# Nanobody replacements against a PIN domain-containing protein

Target, a PIN domain-containing protein from Bifidobacterium longum: MAQGLTVVFDCNIYVTAAQAIGYSGSLADLEHIAPTLPFYRRKRAESLLWALKGGAGPVKFHVGWSNHIWKTVQHVLQHKYRWEIDDAVRFTDCVQMDLIDGTDGYVVDPVAEGFIRMDDHEDSSVYETARVLTDHPPVLLVADDMSFIQKVAYYHDHPQGATALITASTSRDFCTFCESLQATQSCC

Starting nanobody, numbered sequentially along its chain: QVQLQESGGGLVQPGGSLRLSCAASGSITDIDASGWYRQAPGKQRELVAAIFPLNYLEYADSVKGRFTISRDNAKNTVYLQMNSLKPEDTAVYYCTAYISSTKEYYWGQGTQVTVSS

The predicted pose of the binder on its target:
């Protein structure tokens, strides 16, 4: 029986993909673009490719995100990378269609006043997205900020309600997890 | 090159317990996934238990609640604690390991477990 896993990607993972595929690309384009990327960006792209596949081995992925996440992605693309707003919106619409809808995933509208504080507002909002998604456990956050990951692990190990249902990993470790699951199914 | 060596198999009465060990040796230090398969005479090999990154554990339905997989990363050793053993558990048990950095999958030579009155 396939087991479900709710996956929430940090905003920077989406921003990395947007920069790699450009204004008119699709997430599927990452398949041929990812091998050309340096290691740290490549693992972010590969983690999204695993999610686009919808699973690895016996695990089925359901990607969740929130109005906070897509607005943050749009903001970063516009203000840091000088994308026109229509291009930033087009990118997040493609994510919604190809990844969220494509994995029978979830769109949530998190409570603005989370009780769990992270190092900054962006991290707190990503964490609150995962907390709301504990209606569909377990929840895995994929992020490359080690201090954020460590704080998520702290609340997993010292739970306040549903925080015990939330774990986090880097994009590299998520890829290793997926590869390990797939290889075990394929070895025989 | 990695070598896997199983130990702890043997003859046990129904209801008894055994603990299998699988030690990894060689030039590879980072095993990402480990597991146990078994094969009884005349049957296909089946997954018994596996441990994956991110503490993801998988068990065959037939062993859930009776068997526990665990790993000691410092010793590069994976264990299978088998409780409440049944004659149906009689098989050769194989240890496996996957190394993501080289994309290599390894098998041990197997250890016999016999559950008989």
């Amino acid at each position: 029986m396939a087991q479900g896993l709710t996956v929430v990607f940090d905003c920077n993972i989406y921003v990395t993909a947007a920069q790699a595929i450009g204004y008119s690309g699709s997430l599927a384009d990452l398949e041929h673009i990812a091998p050309t990327l340096p290691f740290y960006r490549r693992k972010r792209a590969e983690s999204l490719l695993w999610a686009l596949k919808g699973g690895a081995g016996p695990v089925k992925f359901h990607v969740g995100w929130s109005n906070h996440i897509w607005k943050t992605v749009q903001h970063v693309l516009q203000h840091k990378y000088r994308w026109e707003i229509d291009d930033a919106v087009r990118f997040t619409d493609c994510v919604q269609m190809d990844l969220i809808d494509g994995t029978d995933g979830y769109v949530v509208d998190p409570v603005a006043e989370g009780f769990i504080r992270m190092d900054d507002h962006e991290d707190s909002s990503v964490y609150e997205t995962a907390r709301v998604l504990t209606d569909h456990p377990p929840v895995l956050l994929v992020a490359d900020d080690m201090s954020f990951i460590q704080k998520v692990a702290y609340y997993h190990d010292h739970p306040q309600g549903a925080t015990a249902l939330i774990t986090a990993s880097t994009s590299r470790d998520f890829c290793t997890f997926c590869e390990s699951l797939q290889a075990t199914q394929s070895c025989c | 090159q990695v070598q896997l060596q199983e130990s702890g198999g043997g003859l046990v009465q129904p209801g008894g317990s055994l603990r299998l060990s699988c030690a990894a040796s060689g030039s590879i230090t980072d095993i990402d996934a480990s597991g146990w398969y078994r094969q009884a005479p005349g049957k296909q090999r089946e997954l018994v238990a596996a441990i994956f990154p991110l503490n993801y554990l998988e068990y065959a339905d037939s062993v859930k609640g009776r068997f526990t997989i665990s790993r000691d990363n410092a010793k590069n050793t994976v264990y299978l604690q088998m409780n409440s053993l049944k004659p149906e558990d009689t098989a050769v048990y194989y240890c496996t390991a996957y190394i993501s950095s080289t994309k290599e999958y390894y098998w041990g030579q197997g250890t016999q477990v016999t559950v008989s009155s």

All structures and outcomes here are a model's predictions, and none was checked by experiment.

## The CDR2 loop and CDR3 position 105

Trial 1 combined two replacements in the starting nanobody, F52→A in CDR2 and Y105→N in CDR3. F52 had rested against target S180, L181 and T184, and Y105 against T184 and C187. The pair was expected to hurt badly, so the start remained the current lead. No reliable binding arrangement emerged. Removing two aromatic rings probably left too little surface against the helix, although neither replacement could be blamed separately.

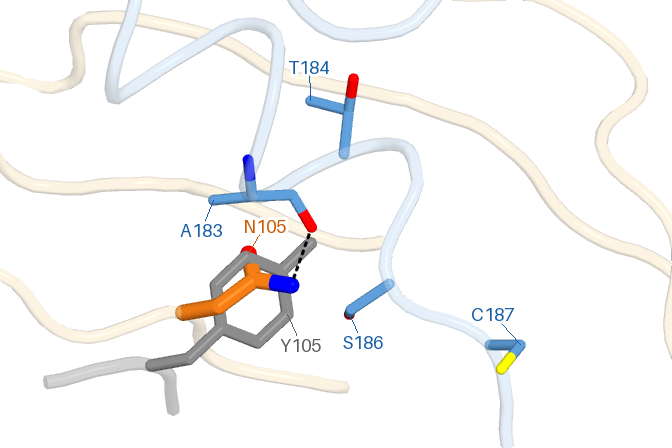
Y105→N near target A183, T184, S186 and C187, with the old side chain gray, the new one orange and target residues blue. These views use one predicted model apiece and draw its polar contacts as dashes; the discussion ignores those that don't recur across predictions.

Trial 2 paired L54→V with Y56→H in CDR2. L54 had touched target L140, S169 and F177, while Y56 had hydrogen-bonded to target Q3 and lain against V59, F177 and L181. Together they were expected to hurt greatly. The binder's placement became uncertain, perhaps because the smaller side chains fell short of this largely hydrophobic patch.

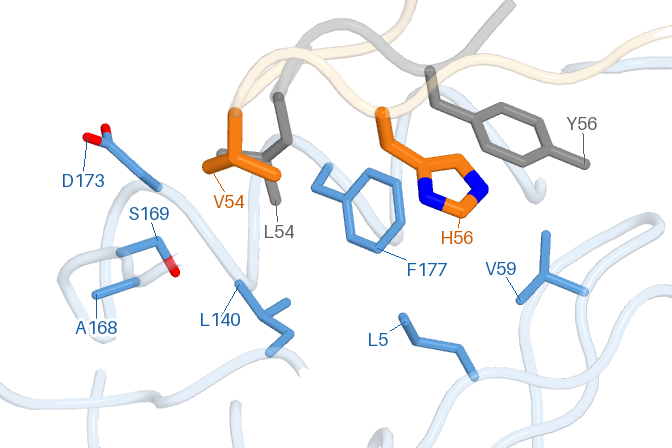
L54→V and Y56→H among target residues including V59, L140, S169 and F177.

Trial 3 made F52→G alone, removing the ring that had covered target S180, L181 and T184. This was expected to hurt severely. The model found no convincing complex, suggesting that the ring mattered in itself. Glycine offers no side chain to bury and may also have loosened the loop.

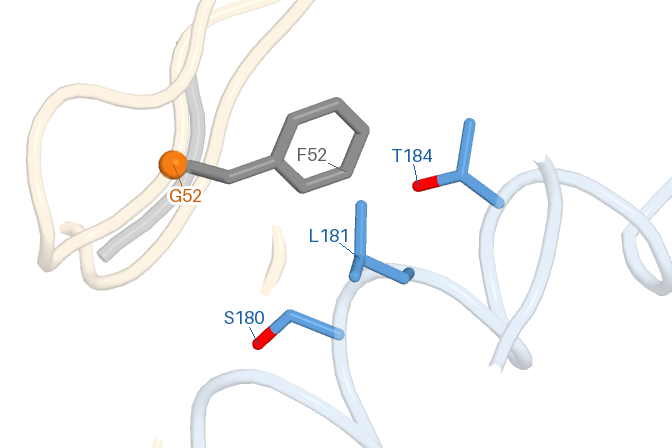
F52→G, overlaid on the current lead's pose, beside target S180, L181 and T184.

In trial 4, F52→Q changed that same helix contact, and L54→Y changed the residue touching target L140, S169 and F177. The combination was expected to hurt substantially, and it yielded no trustworthy contacts. A polar amide may have substituted poorly for the ring, or tyrosine may have crowded the space that leucine filled.

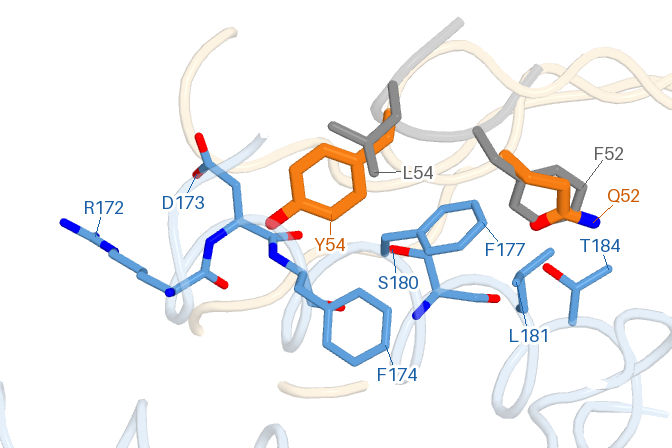
F52→Q and L54→Y, overlaid on the current lead's pose, near target D173, F177, S180, L181 and T184.

Trial 5 tested Y56→V, where tyrosine had reached target Q3, V59, F177 and L181. Valine was expected to hurt a great deal. The nanobody could not be placed with confidence. A small hydrophobic group apparently could not stand in for tyrosine's reach, ring and hydroxyl, a reading also compatible with trial 2.

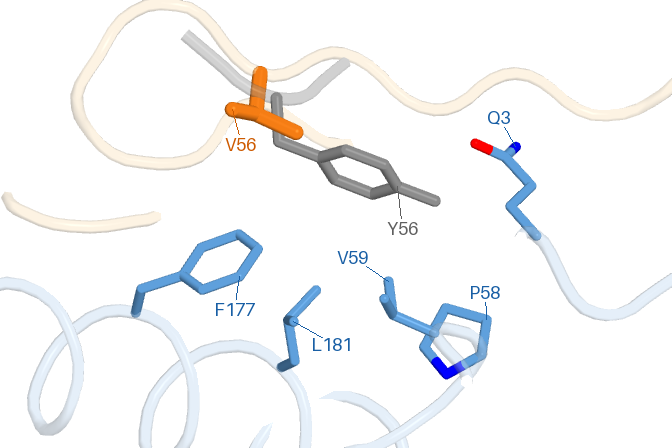
Y56→V, overlaid on the current lead's pose, with target Q3, P58, V59, F177 and L181.

Trial 6 introduced P53→N at a CDR2 proline nestled against target T176, F177 and S180. The replacement was expected to hurt badly, leaving the start as the current lead. No dependable pose remained. Proline restricts the backbone and presents a compact nonpolar ring, and asparagine probably sacrificed both advantages.

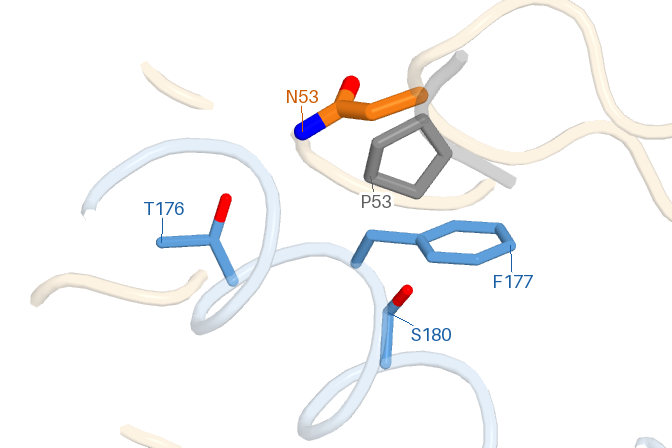
P53→N beside target T176, F177 and S180.

## The loops along the target's C-terminal helix

Trial 7 made Y98→F in CDR3, removing the hydroxyl from a ring that had touched target S180 and A183. It was expected to help, and the variant became the current lead. F98 kept both contacts and added target E179, while binder Y105 lost touch with target T184. Without a polar group to accommodate, the ring may have settled more comfortably on the helix.

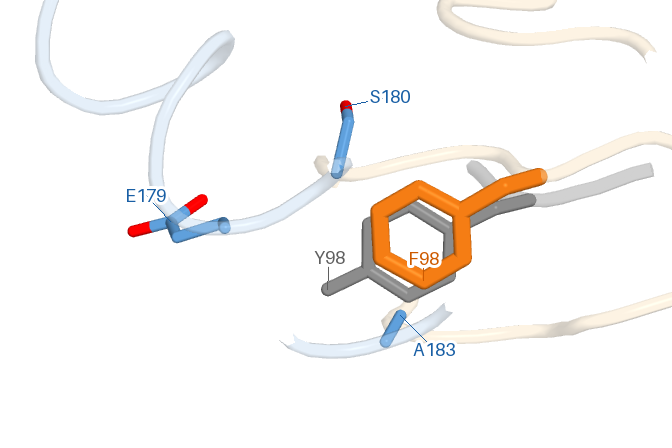
Y98→F beside target E179, S180 and A183.

Trial 8 combined S100→A and Y105→F in CDR3. S100 had formed a hydrogen bond with target E179, and Y105 had leaned on target C187. Expected to help, the pair was carried forward alongside F98. A100 only grazed target T176, E179 and S180, and F105 kept the C187 contact. The lost bond may have been worth little, since water competes for exposed polar groups, but the contacts neither explained the gain nor showed which replacement supplied it.

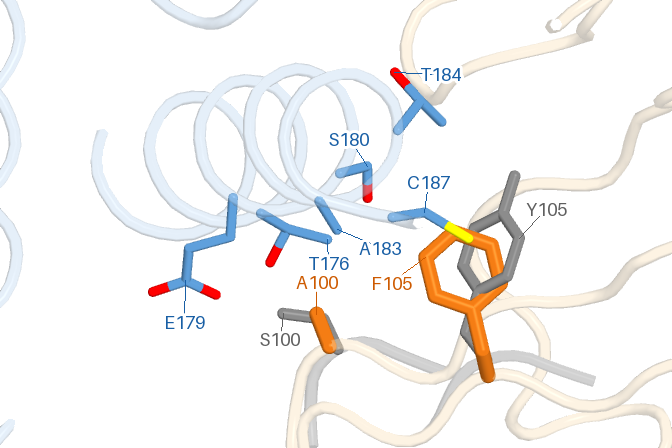
S100→A and Y105→F with target T176, E179, S180, A183, T184 and C187.

Trial 9 applied P53→Y to the CDR2 proline lying against target T176, F177 and S180. Relative to the current lead, this was expected to hurt greatly. Y53 instead touched target S169 and D173, hydrogen-bonding to the latter, while binder L54 lost target S169 and F177. The bulky ring seemed to disturb its neighbor at a cost the new bond could not repay. As with asparagine, the loop may also have missed proline's rigidity.

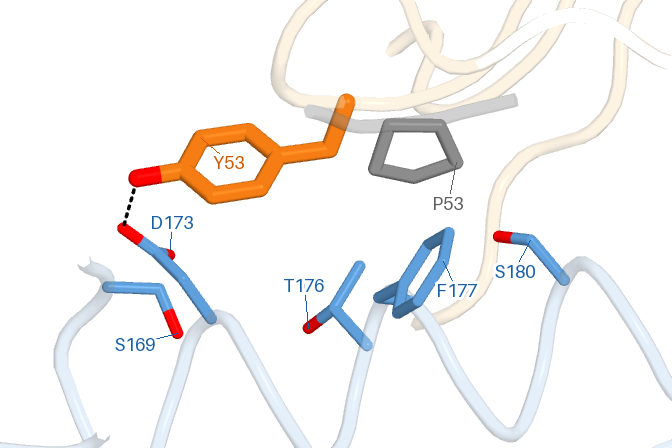
P53→Y with target S169, D173, T176, F177 and S180.

Trial 10 used F105→K to exchange the ring touching target C187 for a flexible, charged chain. It was expected to make little difference, and F105 stayed. K105 hydrogen-bonded to the backbone of target A183, and binder A100 gained firmer contact with target T176. These interactions plausibly offset the lost ring contact.

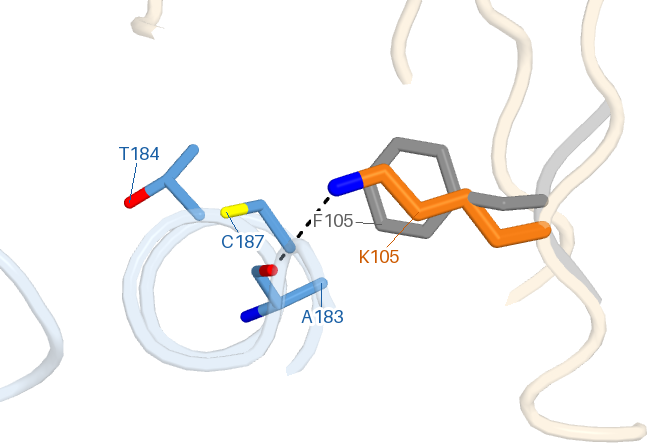
F105→K near target A183, T184 and C187.

Trial 11 joined D32→E in CDR1 with F98→L in CDR3. D32 had touched target T176, and F98 had covered target E179, S180 and A183. These replacements were expected to hurt severely. The complex was too uncertain to interpret in detail. Glutamate's extra length, the loss of the flat ring, or both could have spoiled the fit.

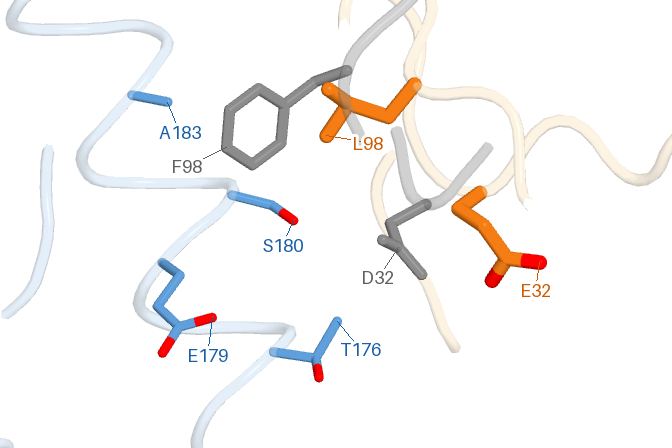
D32→E and F98→L, overlaid on the current lead's pose, near target T176, E179, S180 and A183.

Trial 12 paired F98→L with A100→K, changing the ring over target E179, S180 and A183 and the alanine that skimmed T176, E179 and S180. This pairing was expected to hurt badly, and the current lead stood. No credible pose emerged. Leucine was a suspect shared with trial 11, but it was never tested alone, and lysine may have been too long despite a charge complementary to target E179.

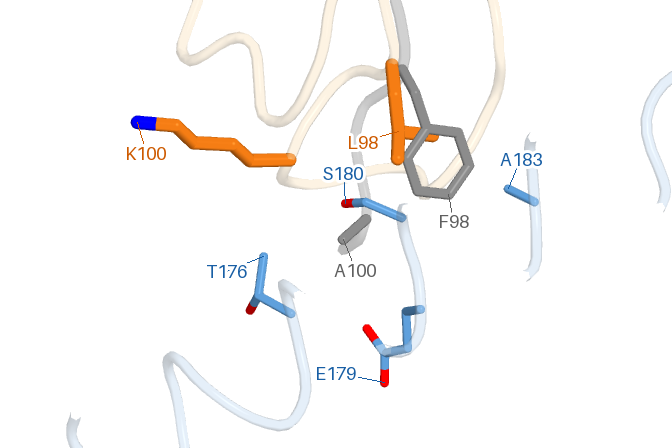
F98→L and A100→K, overlaid on the current lead's pose, near target T176, E179, S180 and A183.

## The edge of CDR2 and the target's N-terminus

Trial 13 made E58→L. In the current lead, this binder glutamate had hydrogen-bonded to target Q3 and touched target P58. Leucine was expected to help and was kept. L58 lay against target M1, Q3 and P58, while binder Y56 lost contact with target L181. A nonpolar side chain probably suited the methionine and proline well enough to outweigh the lost hydrogen bond.

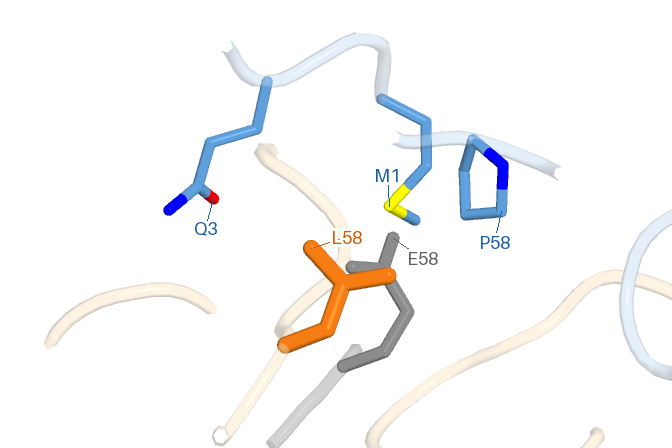
E58→L beside target M1, Q3 and P58.

Trial 14 tested Y59→T at the next binder position, where tyrosine had only brushed target M1. The replacement was expected neither to help nor to hurt appreciably, and it was not adopted. T59 made no persistent target contact, suggesting that the ring had contributed little.

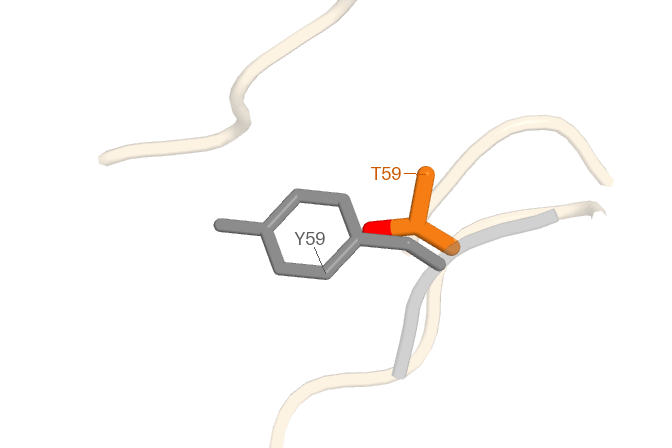
Y59→T, with no target residue close enough to be drawn.

Trial 15 made Y59→I, placing a branched hydrocarbon at the same glancing contact with target M1. Its expected effect was roughly neutral, so Y59 remained. Isoleucine did not consistently reach the target either, probably because this position lay at the margin of the interface.

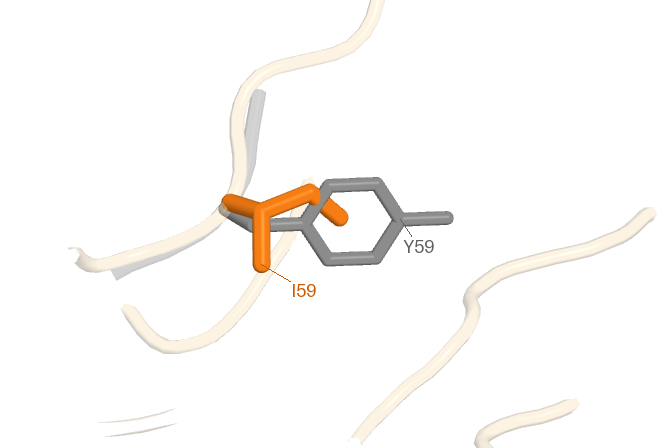
Y59→I, with no target residue near enough to appear.

## The interface as a whole

The best design carried E58→L, Y98→F, S100→A and Y105→F, which together were expected to help greatly relative to the start. Its interface was predicted with confidence.

Final sequence: QVQLQESGGGLVQPGGSLRLSCAASGSITDIDASGWYRQAPGKQRELVAAIFPLNYLLYADSVKGRFTISRDNAKNTVYLQMNSLKPEDTAVYYCTAFIASTKEFYWGQGTQVTVSS

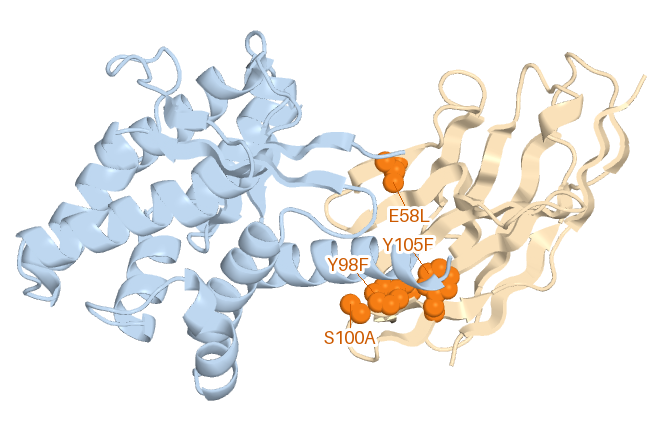
The final complex, with the target pale blue, the binder pale orange and the side chains that differ from the start as orange spheres.

The predictions favored a largely nonpolar binder surface covering the target's helix from T176 to C187 and the adjoining strands. CDR2 appeared central, with aromatic F52 and compact, rigid P53 on the helix, aliphatic L54 against target L140, and Y56 hydrogen-bonding to target Q3. All four touched target F177. Binder D32 and the untested framework residues Y37, L47 and W107 added helix contacts, including a hydrogen bond from Y37 to the backbone of target T184.

Around that core, the predictions favored leucine at binder position 58 and phenylalanine at 98, with A100 and F105 supported only as a pair. Position 105 also accepted lysine, and 59 accepted threonine or isoleucine. They argued against shrinking F52 or Y56, replacing P53, and the tested combinations that altered L54 or put leucine at 98. For this target, well-fitted hydrophobic contact appeared to matter more to predicted binding than an extra hydrogen bond.